The antibody Fv studied here covers a mostly helical surface on a tail fiber assembly protein from Pseudomonas rustica, possibly a single domain of it. That surface mixes hydrophobic side chains with charged ones. All structures and effects on binding come from modeling, and none has been tested experimentally.

Target: APSVTPESQFQVRTELRAAALAAIAPLQYAVDLGIAEEAEAALLNEWKKYVVDLSRIDKKPGWPTEVIWPAIPA

Starting design: VH: QVQLVQSGAEVKKPGASVKVSCKASGYTFTDYLISWVRQAPGQGLEWMGVIDYEGDSNYAQKLQGRVTMTTDTSTSTAYMELRSLRSDDTAVYYCARLDPLAFDVWGQGTTVTVSS VL: DIQMTQSPSSLSASVGDRVTITCRASEDIDILLSWYQQKPGKAPKLLIYATDILQTGVPSRFSGSGSGTDFTLTISSLQPEDFATYYCQQDSSGRTFGQGTKLEIK

Predicted starting complex, target first:
């Protein structure tokens, strides 16, 4: 069975970041085009905070064995 | 390989128009926005606006009324037209692909010179 | 419009030096800042997005930090190929660039 290592946790982060960027794309494009609704802009902001939290995950207490991953935005 | 290739240099007189093309290859054109950025000689970068594959656009307020951006999905090409040219429109004009957080791929630039 | 102010406008440094360039936004942009490198006669090249995420292929000597209104690009050990002008860009609203910082290698 795979063990929890820094390398395996960075792979989890890579996968979560890819999913986050996929969710961000349509929201960001709506903002850039000037057609985003208020709720879409708010959700985009939550996703961007999520990406920042992911980028800093290796600096949080519990790294790498007891990682608390940020909650996926609604 | 992802690539944006722009049309060649232009020399124009004040009051004329210029239309610059930007041909995309190596990726699915309809998945990304194209933005235009210009740079006057010795100056920094100035965002001009953005367009999607369907022709929906958003222009910098300074250029509203003088700029039109279009796309042709059959050739994967974006266009930027700037009208009523002035000498301070002399610049290198870049197209860039918008990965949603940043401009990850840039064209080589098109020099437009506006002189009497 | 969100205005981006870079500091310094230019600097000279030696190979091996640690170099820091700052960028300040006129209003809170959270973490929505990108850094670009531009060499003479060339298009800009993306280095960093979302404040501190390195673009693929960018050397690890480049790093970014900050949030809110104050941001920093750091080159930990300057190399001869790092001679360029560096631009920050806010990605929050309207996507505006800083005025640039020219880095010259002594």
């Amino acid at each position: 069975a795979p063990s929890v290592t820094p390398e395996s946790q960075f792979q989890v982060r890579t996968e979560l970041r890819a999913a986050a960027l996929a969710a961000i794309a349509p929201l960001q494009y709506a903002v850039d085009l000037g057609i985003a609704e208020e709720a879409e802009a708010a959700l985009l902001n939550e996703w961007k905070k999520y990406v920042v939290d992911l980028s800093r995950i290796d600096k949080k207490p519990g790294w790498p064995t007891e990682v608390i991953w940020p909650a996926i935005p609604a | 390989q992802v690539q944006l290739v722009q049309s060649g240099a232009e020399v124009k007189k004040p009051g004329a128009s210029v239309k610059v093309s930007c041909k995309a290859s190596g990726y699915t054109f309809t998945d990304y926005l194209i933005s235009w950025v210009r740079q006057a000689p010795g100056q920094g970068l100035e965002w001009m606006g953005v367009i999607d594959y369907e022709g929906d656009s958003n222009y910098a307020q300074k250029l509203q009324g003088r700029v039109t951006m279009t796309t042709d999905t059959s050739t994967s090409t974006a266009y930027m037209e700037l009208r009523s040219l002035r000498s301070d429109d002399t610049a290198v004009y870049y197209c860039a692909r918008l990965d949603p957080l940043a401009f990850d791929v840039w064209g080589q630039g098109t020099t437009v010179t506006v002189s009497s | 419009d969100i205005q981006m102010t870079q500091s310094p406008s230019s600097l000279s440094a030696s190979v091996g030096d640690r170099v820091t360039i700052t960028c300040r936004a006129s209003e809170d942009i959270d973490i929505l800042l990108s850094w670009y490198q531009q060499k003479p006669g060339k298009a800009p090249k993306l280095l960093i997005y979302a404040t501190d995420i390195l673009q693929t292929g960018v050397p690890s000597r480049f790093s970014g930090s900050g949030s809110g209104t104050d941001f920093t690009l750091t080159i930990s050990s300057l190399q001869p190929e790092d001679f360029a002008t560096y631009y920050c860009q806010q990605d929050s609203s309207g996507r505006t660039f800083g005025q640039g910082t020219k880095l010259e290698i002594k």

Binder residues carry H: for the heavy chain or L: for the light, and target residues have no prefix. Numbering is sequential along each chain. Each variant is built on, and compared with, the best design so far.

## Variant 1: L:31 and L:91

What happens with threonine in place of L:Ile31 and serine in place of L:Asp91? Predicted binding is reduced. L:Ile31 originally packs against Val52, while L:Asp91 only grazes Gln28 and Lys48. The variant cannot be placed reliably on the target, so contacts offer no explanation.

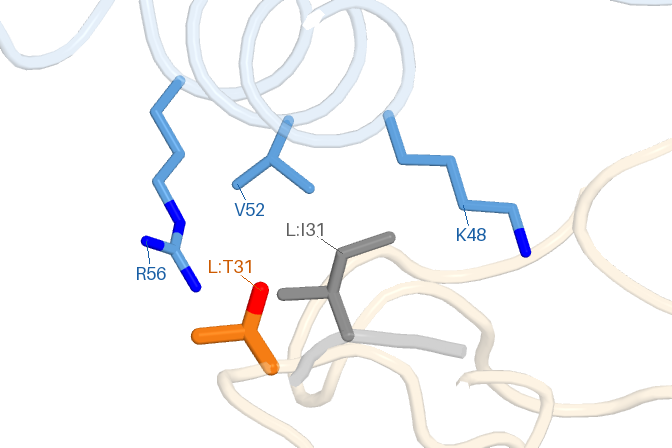
Threonine in place of L:Ile31 near Lys48, Val52 and Arg56, with the old side chain gray, the new one orange and target residues blue. In every panel, a dashed line is a polar contact in that particular model; the text follows the consensus of the predictions, so the two can differ.

## Variant 2: H:101

How does isoleucine in place of H:Leu101 fare? Predicted affinity rises, and the substitution is kept. This CDR-H3 side chain trades Leu21 for Ile24 and Lys48. H:Pro100 also reaches Ile24, L:Ile53 meets Val51, and L:Asp30 forms a salt bridge with Lys49. Branching nearer the backbone may seat this particular design more snugly.

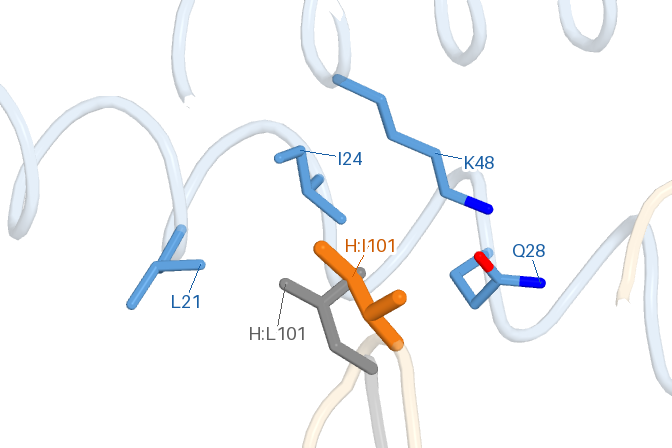
Isoleucine in place of H:Leu101, with Leu21, Ile24, Gln28 and Lys48.

## Variant 3: H:98

What does proline in place of H:Leu98 do? It comes out behind in the prediction. The backbone hydrogen bond from this CDR-H3 position to Tyr29 survives, but leucine's packing against Tyr29 and Asp32 goes. H:Pro100 also leaves Tyr29, although H:Leu33 gains Asp32. Thinner coverage of the aromatic ring may be the cost in this setting.

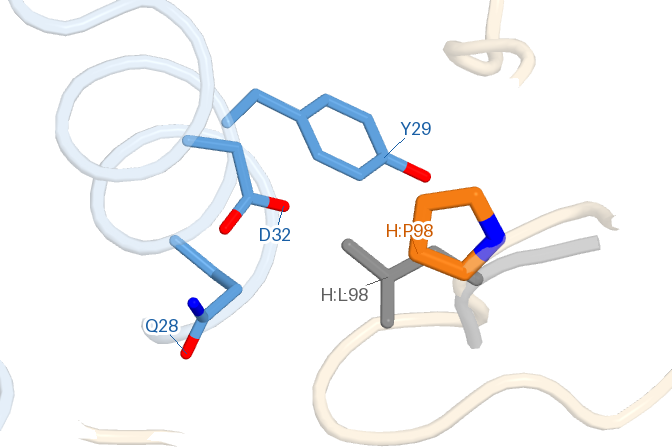
Proline in place of H:Leu98, with Gln28, Tyr29 and Asp32.

## Variant 4: H:58 and H:98

What about serine in place of H:Asn58 and methionine in place of H:Leu98? Predicted affinity falls sharply. H:Asn58, in CDR-H2, normally hydrogen-bonds to the Asp32 backbone and lies against Leu33, so both substitutions alter residues that hold Asp32. No dependable bound structure emerges, leaving the cause open.

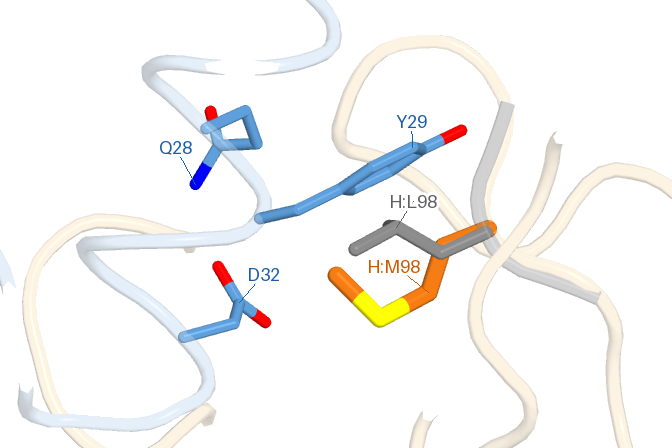
Methionine in place of H:Leu98 near Gln28, Tyr29 and Asp32, with the variant laid onto the earlier design's pose.

## Variant 5: H:98

How does asparagine in place of H:Leu98 compare? Predicted binding is reduced. The backbone bond to Tyr29 stays, and a hydrogen bond to Asp32 replaces leucine's packing. Elsewhere, H:Ile101 loses Ile24 and Lys48, and L:Ile53 loses Val51. The new polar contact apparently does not repay these losses.

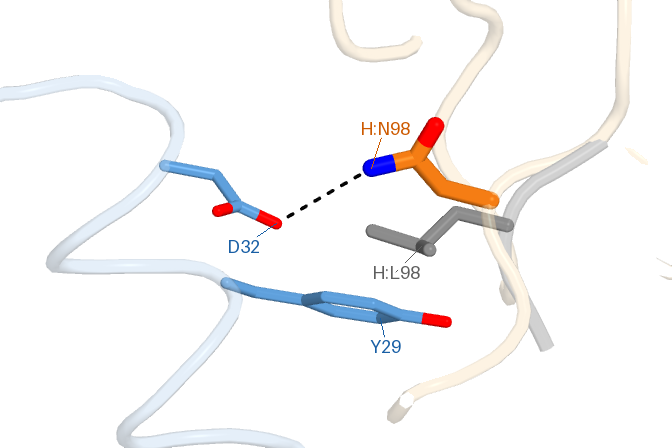
Asparagine in place of H:Leu98 near Tyr29 and Asp32, with the old binder laid onto the new pose.

## Variant 6: H:54 and H:98

What follows from arginine in place of H:Glu54 and proline in place of H:Leu98? The pair comes out behind in the prediction. H:54 has no lasting target contact with either charge. Proline only brushes Tyr29 and Asp32, without the backbone bond. New packing of H:Leu33 on Asp32 and H:Val50 on Leu33 seems insufficient to compensate.

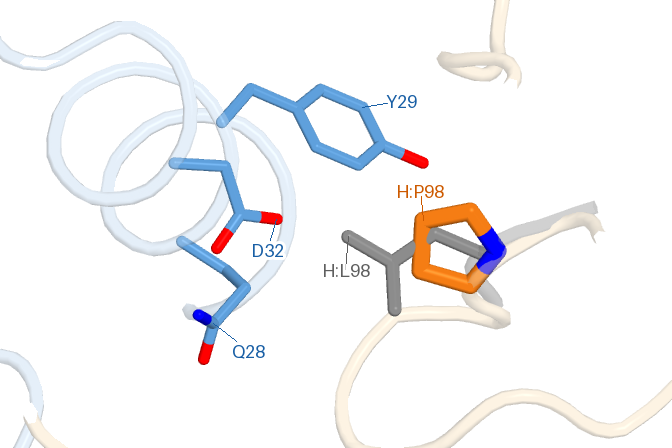
Proline in place of H:Leu98, with Gln28, Tyr29 and Asp32.

## Variant 7: H:58 and H:99

How do threonine in place of H:Asn58 and glycine in place of H:Asp99 fare? Predicted affinity falls. Threonine hydrogen-bonds to the backbone of Asp32 and Leu33, and glycine's backbone bonds to Tyr29, which the aspartate only grazed. Despite some new packing elsewhere, H:Leu98 loses Asp32 and H:Pro100 loses Ile24 and Ala25. Glycine's flexibility may loosen CDR-H3, though its effect is not isolated.

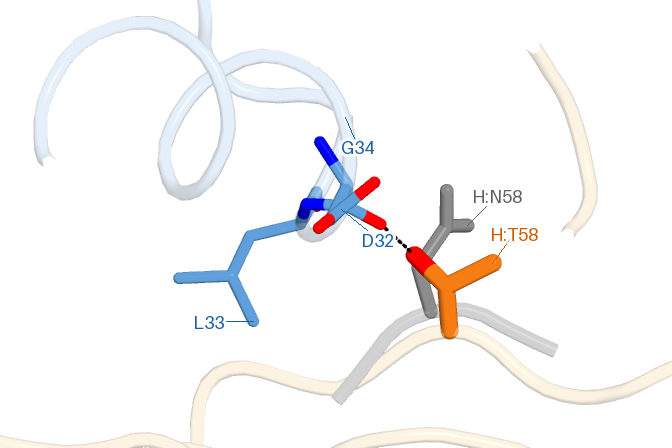
Threonine in place of H:Asn58, with Asp32, Leu33 and Gly34.

## Variant 8: H:98 and L:29

What happens with proline in place of H:Leu98 and aspartate in place of L:Ile29? Predicted binding is greatly improved, and both are carried forward. Proline keeps only the backbone bond to Tyr29, and L:29 makes no persistent target contact before or after. H:Ile101 shifts from Lys48 to Gln28, H:Pro100 leaves Ile24, and L:Asp30 exchanges its salt bridge for packing against Lys48 and Lys49.

Since proline alone fell behind, L:Asp29 makes the difference in this pairing. It might reshape CDR-L1 or complement the target's lysines from a distance, but direct contacts do not explain the gain.

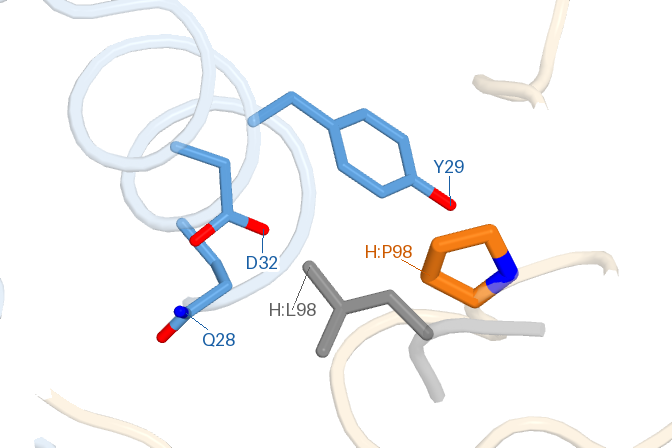
Proline in place of H:Leu98, with Gln28, Tyr29 and Asp32.

## Variant 9: L:30 and L:95

What do methionine in place of L:Asp30 and valine in place of L:Arg95 do? Predicted binding is essentially unchanged, so neither is kept. Methionine retains Lys49 but not Lys48, and valine forfeits arginine's salt bridge with Asp32. L:Asp91 loses its bridge to Lys48, bonds to Gln28 and approaches the like-charged Asp32, while H:Pro98 gains packing on Tyr29. The level outcome is surprising given these electrostatic costs.

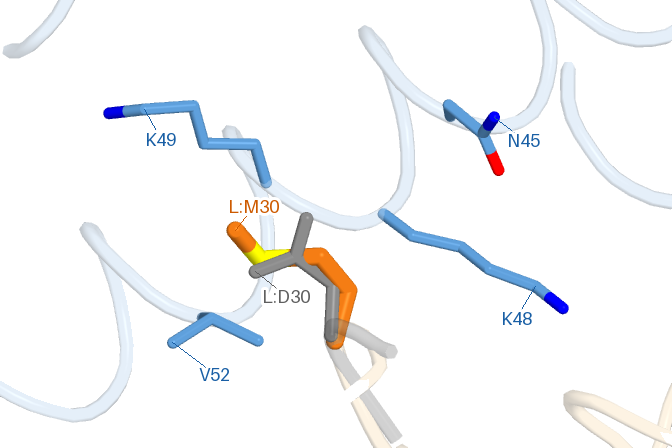
Methionine in place of L:Asp30, with Asn45, Lys48, Lys49 and Val52.

## Variant 10: H:33 and L:30

What about phenylalanine in place of H:Leu33 and asparagine in place of L:Asp30? The prediction is about level, and neither is adopted. In CDR-H1, phenylalanine covers Tyr29 and Leu33 as leucine does. Asparagine stays against both lysines and adds a hydrogen bond to Asn45. The larger ring and the lost charge appear to be tolerated together.

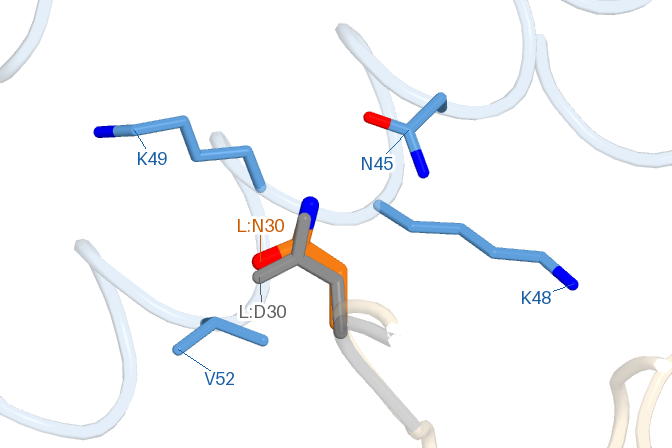
Asparagine in place of L:Asp30, with Asn45, Lys48, Lys49 and Val52.

## Variant 11: H:58 and L:52

How does glutamate in place of both H:Asn58 and L:Asp52 fare? Predicted affinity falls. H:Glu58 still touches Leu33 but loses the hydrogen bond to the Asp32 backbone, plausibly because a carboxylate cannot donate one. In CDR-L2, L:Glu52 keeps the salt bridge with Arg17 but merely rests against Ser55, where aspartate makes a hydrogen bond. Either loss could matter.

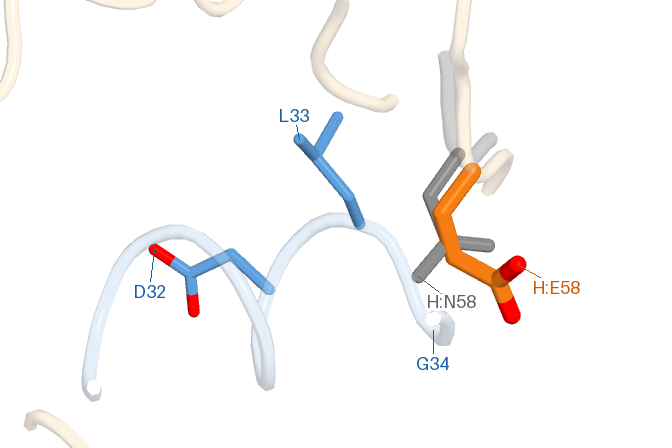
Glutamate in place of H:Asn58, with Asp32, Leu33 and Gly34.

## Variant 12: H:98

What does glutamate in place of H:Pro98 change? Predicted affinity holds about steady, and proline stays. Glutamate preserves the backbone bond and adds packing on Tyr29, but brings negative charge close to Asp32. These effects may cancel. H:Ile101 meanwhile moves from Ile24 to Leu21.

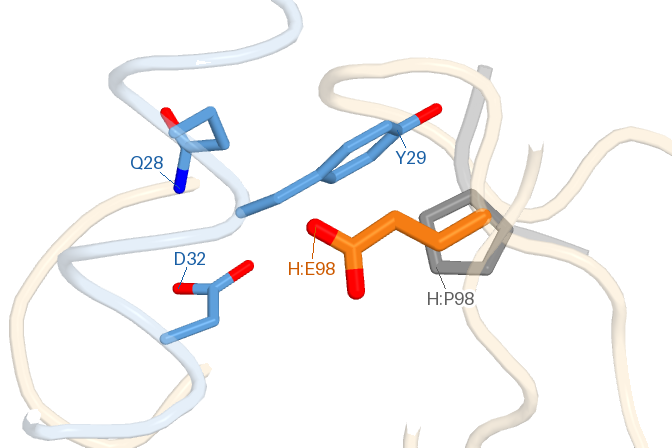
Glutamate in place of H:Pro98, with Gln28, Tyr29 and Asp32.

## Variant 13: H:101 and L:30

What follows from leucine in place of H:Ile101 and valine in place of L:Asp30? The variant comes out ahead in the prediction and becomes the best design so far. Leucine spans Leu21 and Ile24, whereas isoleucine meets Ile24 and Gln28. Valine withdraws from the lysines, but neighboring L:Ile31 picks up Asn45 and Lys48. H:Leu33 gains Asp32, while L:Ser67 loses a hydrogen bond to Arg56.

Neither substitution can take sole credit. Because isoleucine beat leucine earlier, the preference at H:101 may depend on the surrounding loops.

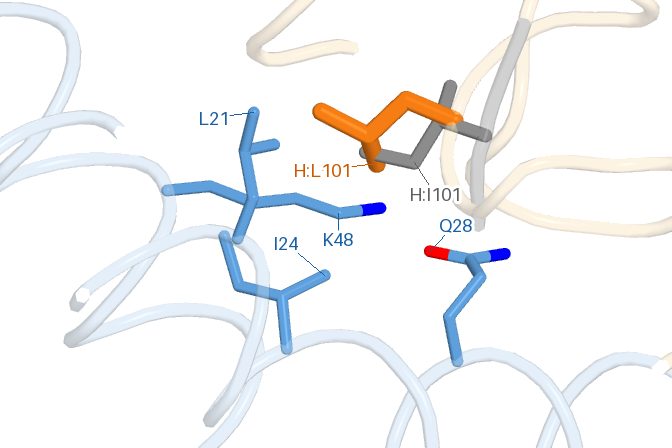
Leucine in place of H:Ile101, with Leu21, Ile24, Gln28 and Lys48.

## Variant 14: H:100 and H:101

How do valine in place of H:Pro100 and phenylalanine in place of H:Leu101 compare? Predicted binding is reduced. Valine keeps Ala25 and gains Ile24 but abandons Leu21 and Tyr29. Phenylalanine retains leucine's partners and adds Lys48, while L:Arg95 leaves Gln28. Losing proline's rigid ring or adding aromatic bulk could disturb the loop's fit.

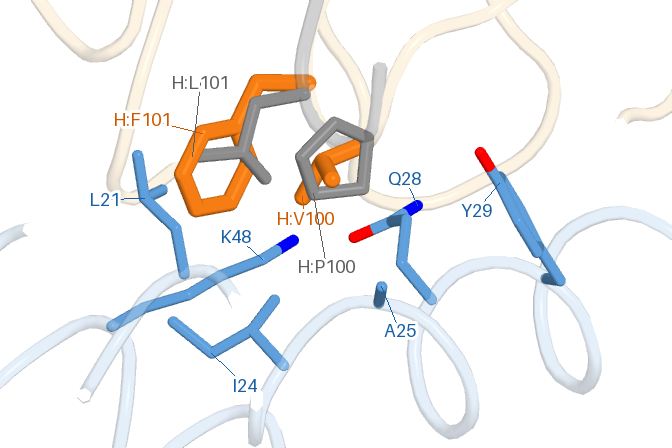
Valine in place of H:Pro100 and phenylalanine in place of H:Leu101, with Leu21, Ile24, Ala25, Tyr29 and Lys48.

## Variant 15: H:33 and H:98

What happens with isoleucine in place of H:Leu33 and tyrosine in place of H:Pro98? The pair falls behind in the prediction. Isoleucine keeps Tyr29 but loses Asp32 and Leu33. Tyrosine retains the backbone bond, packs on Tyr29 and Asp32, and hydrogen-bonds to Asp32. However, H:Pro100 leaves Tyr29 and H:Leu101 leaves Leu21, suggesting that the local gains come at the neighbors' expense.

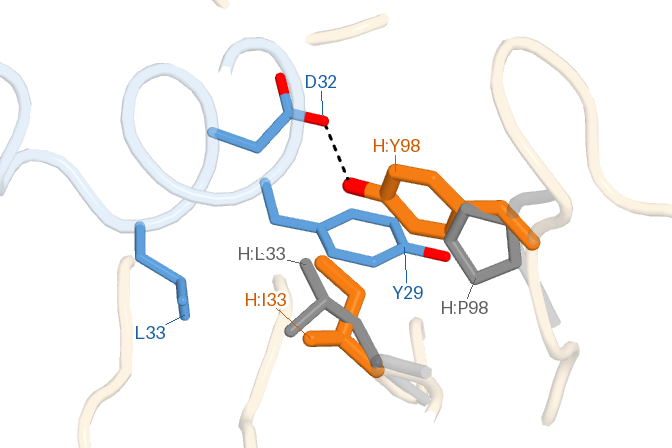
Isoleucine in place of H:Leu33 and tyrosine in place of H:Pro98, with Tyr29, Asp32 and Leu33.

## Variant 16: H:58 and H:101

What about proline in place of H:Asn58 and methionine in place of H:Leu101? Predicted affinity drops. Proline lies against Leu33 but has no donor for the Asp32 backbone. Methionine keeps Ile24 and loses Leu21. Each gives up a contact, and their shares of the decline cannot be separated.

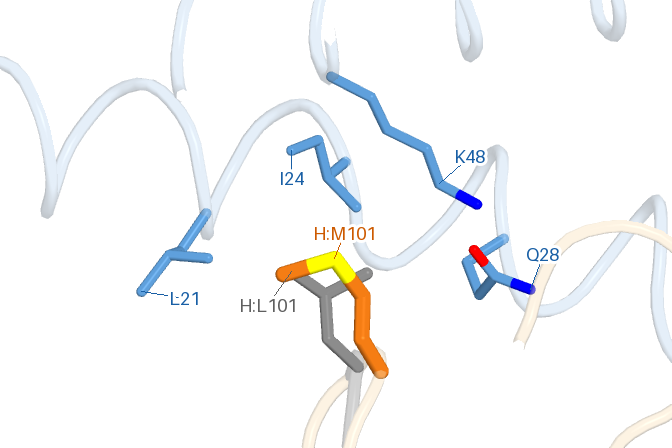
Methionine in place of H:Leu101, with Leu21, Ile24, Gln28 and Lys48.

## Variant 17: H:31 and H:33

How do isoleucine in place of H:Asp31 and methionine in place of H:Leu33 fare? Predicted binding is about the same, and neither is retained. H:31 only skims Tyr29 in either form. Methionine matches leucine's packing on Tyr29, Asp32 and Leu33, consistent with its similar size and hydrophobicity.

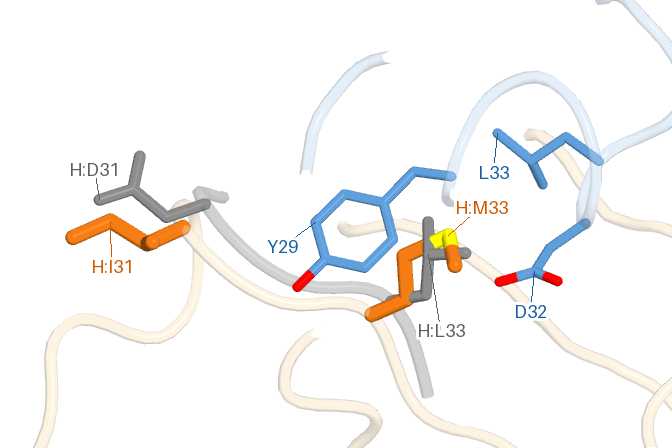
Methionine in place of H:Leu33 and isoleucine in place of H:Asp31, with Tyr29, Asp32 and Leu33.

## Variant 18: L:95

What does asparagine in place of L:Arg95 do? Predicted binding is reduced. From CDR-L3, arginine packs on Gln28 and forms a salt bridge with Asp32, which the short, neutral asparagine hardly reaches. H:Leu33 also loses Asp32. The bridge probably helps here, although the earlier valine variant shows that it is not always required.

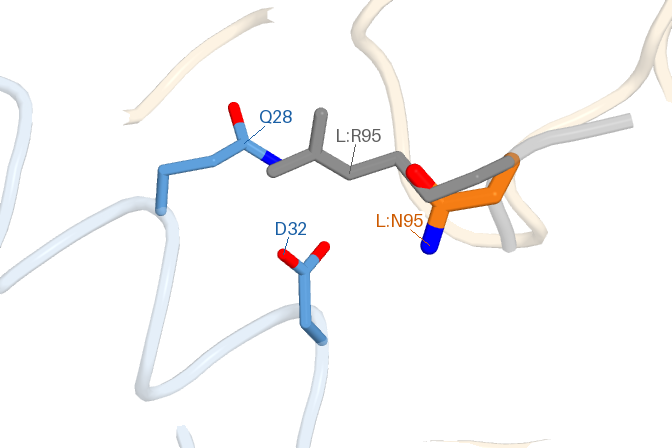
Asparagine in place of L:Arg95, with Gln28 and Asp32.

## What the predictions favor

Variant 13 is the best design overall, with a confidently modeled interface and predicted binding far better than the start. It differs from the start by H:Pro98, L:Asp29 and L:Val30.

Final design: VH: QVQLVQSGAEVKKPGASVKVSCKASGYTFTDYLISWVRQAPGQGLEWMGVIDYEGDSNYAQKLQGRVTMTTDTSTSTAYMELRSLRSDDTAVYYCARPDPLAFDVWGQGTTVTVSS VL: DIQMTQSPSSLSASVGDRVTITCRASEDDVILLSWYQQKPGKAPKLLIYATDILQTGVPSRFSGSGSGTDFTLTISSLQPEDFATYYCQQDSSGRTFGQGTKLEIK

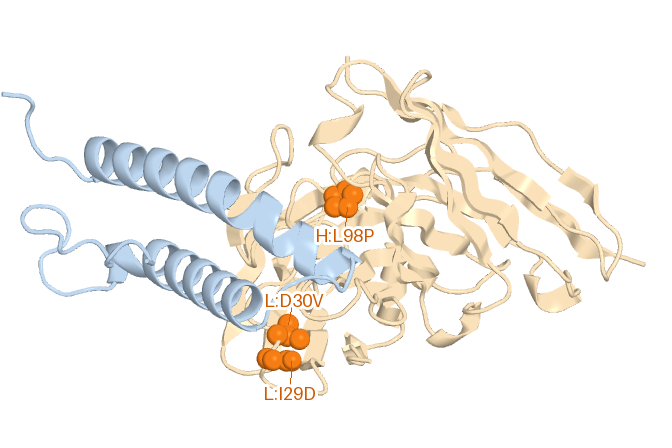
The final complex, with the target pale blue, the binder pale orange and side chains that differ from the start as orange spheres.

The predictions favor compact hydrophobic packing over Leu21, Ile24, Ala25 and Tyr29, supplied by proline at H:100 and leucine or isoleucine at H:101. H:33 suits a hydrophobic side chain that reaches both Tyr29 and Leu33, such as leucine, methionine or phenylalanine. H:98 supplies a backbone bond to Tyr29, and proline there is favored only alongside L:Asp29, which makes no steady contact itself.

Around Asp32, the models favor asparagine at H:58 for the backbone and arginine at L:95 for the carboxylate, though H:58 was never changed alone. On the basic side, L:Asp52 pairs with Arg17 and bonds to Ser55, L:Asp91 pairs with Lys48, and hydrophobic L:Ile31 and L:Leu32 rest against the Lys48 region. L:30 needs no negative charge.

The predictions argue against shortening the reach of H:33, replacing H:Asn58, or adding hydrogen bonds and bulk in CDR-H3 at the cost of its existing packing. Most of these warnings come from paired substitutions, so each is best judged within the whole design.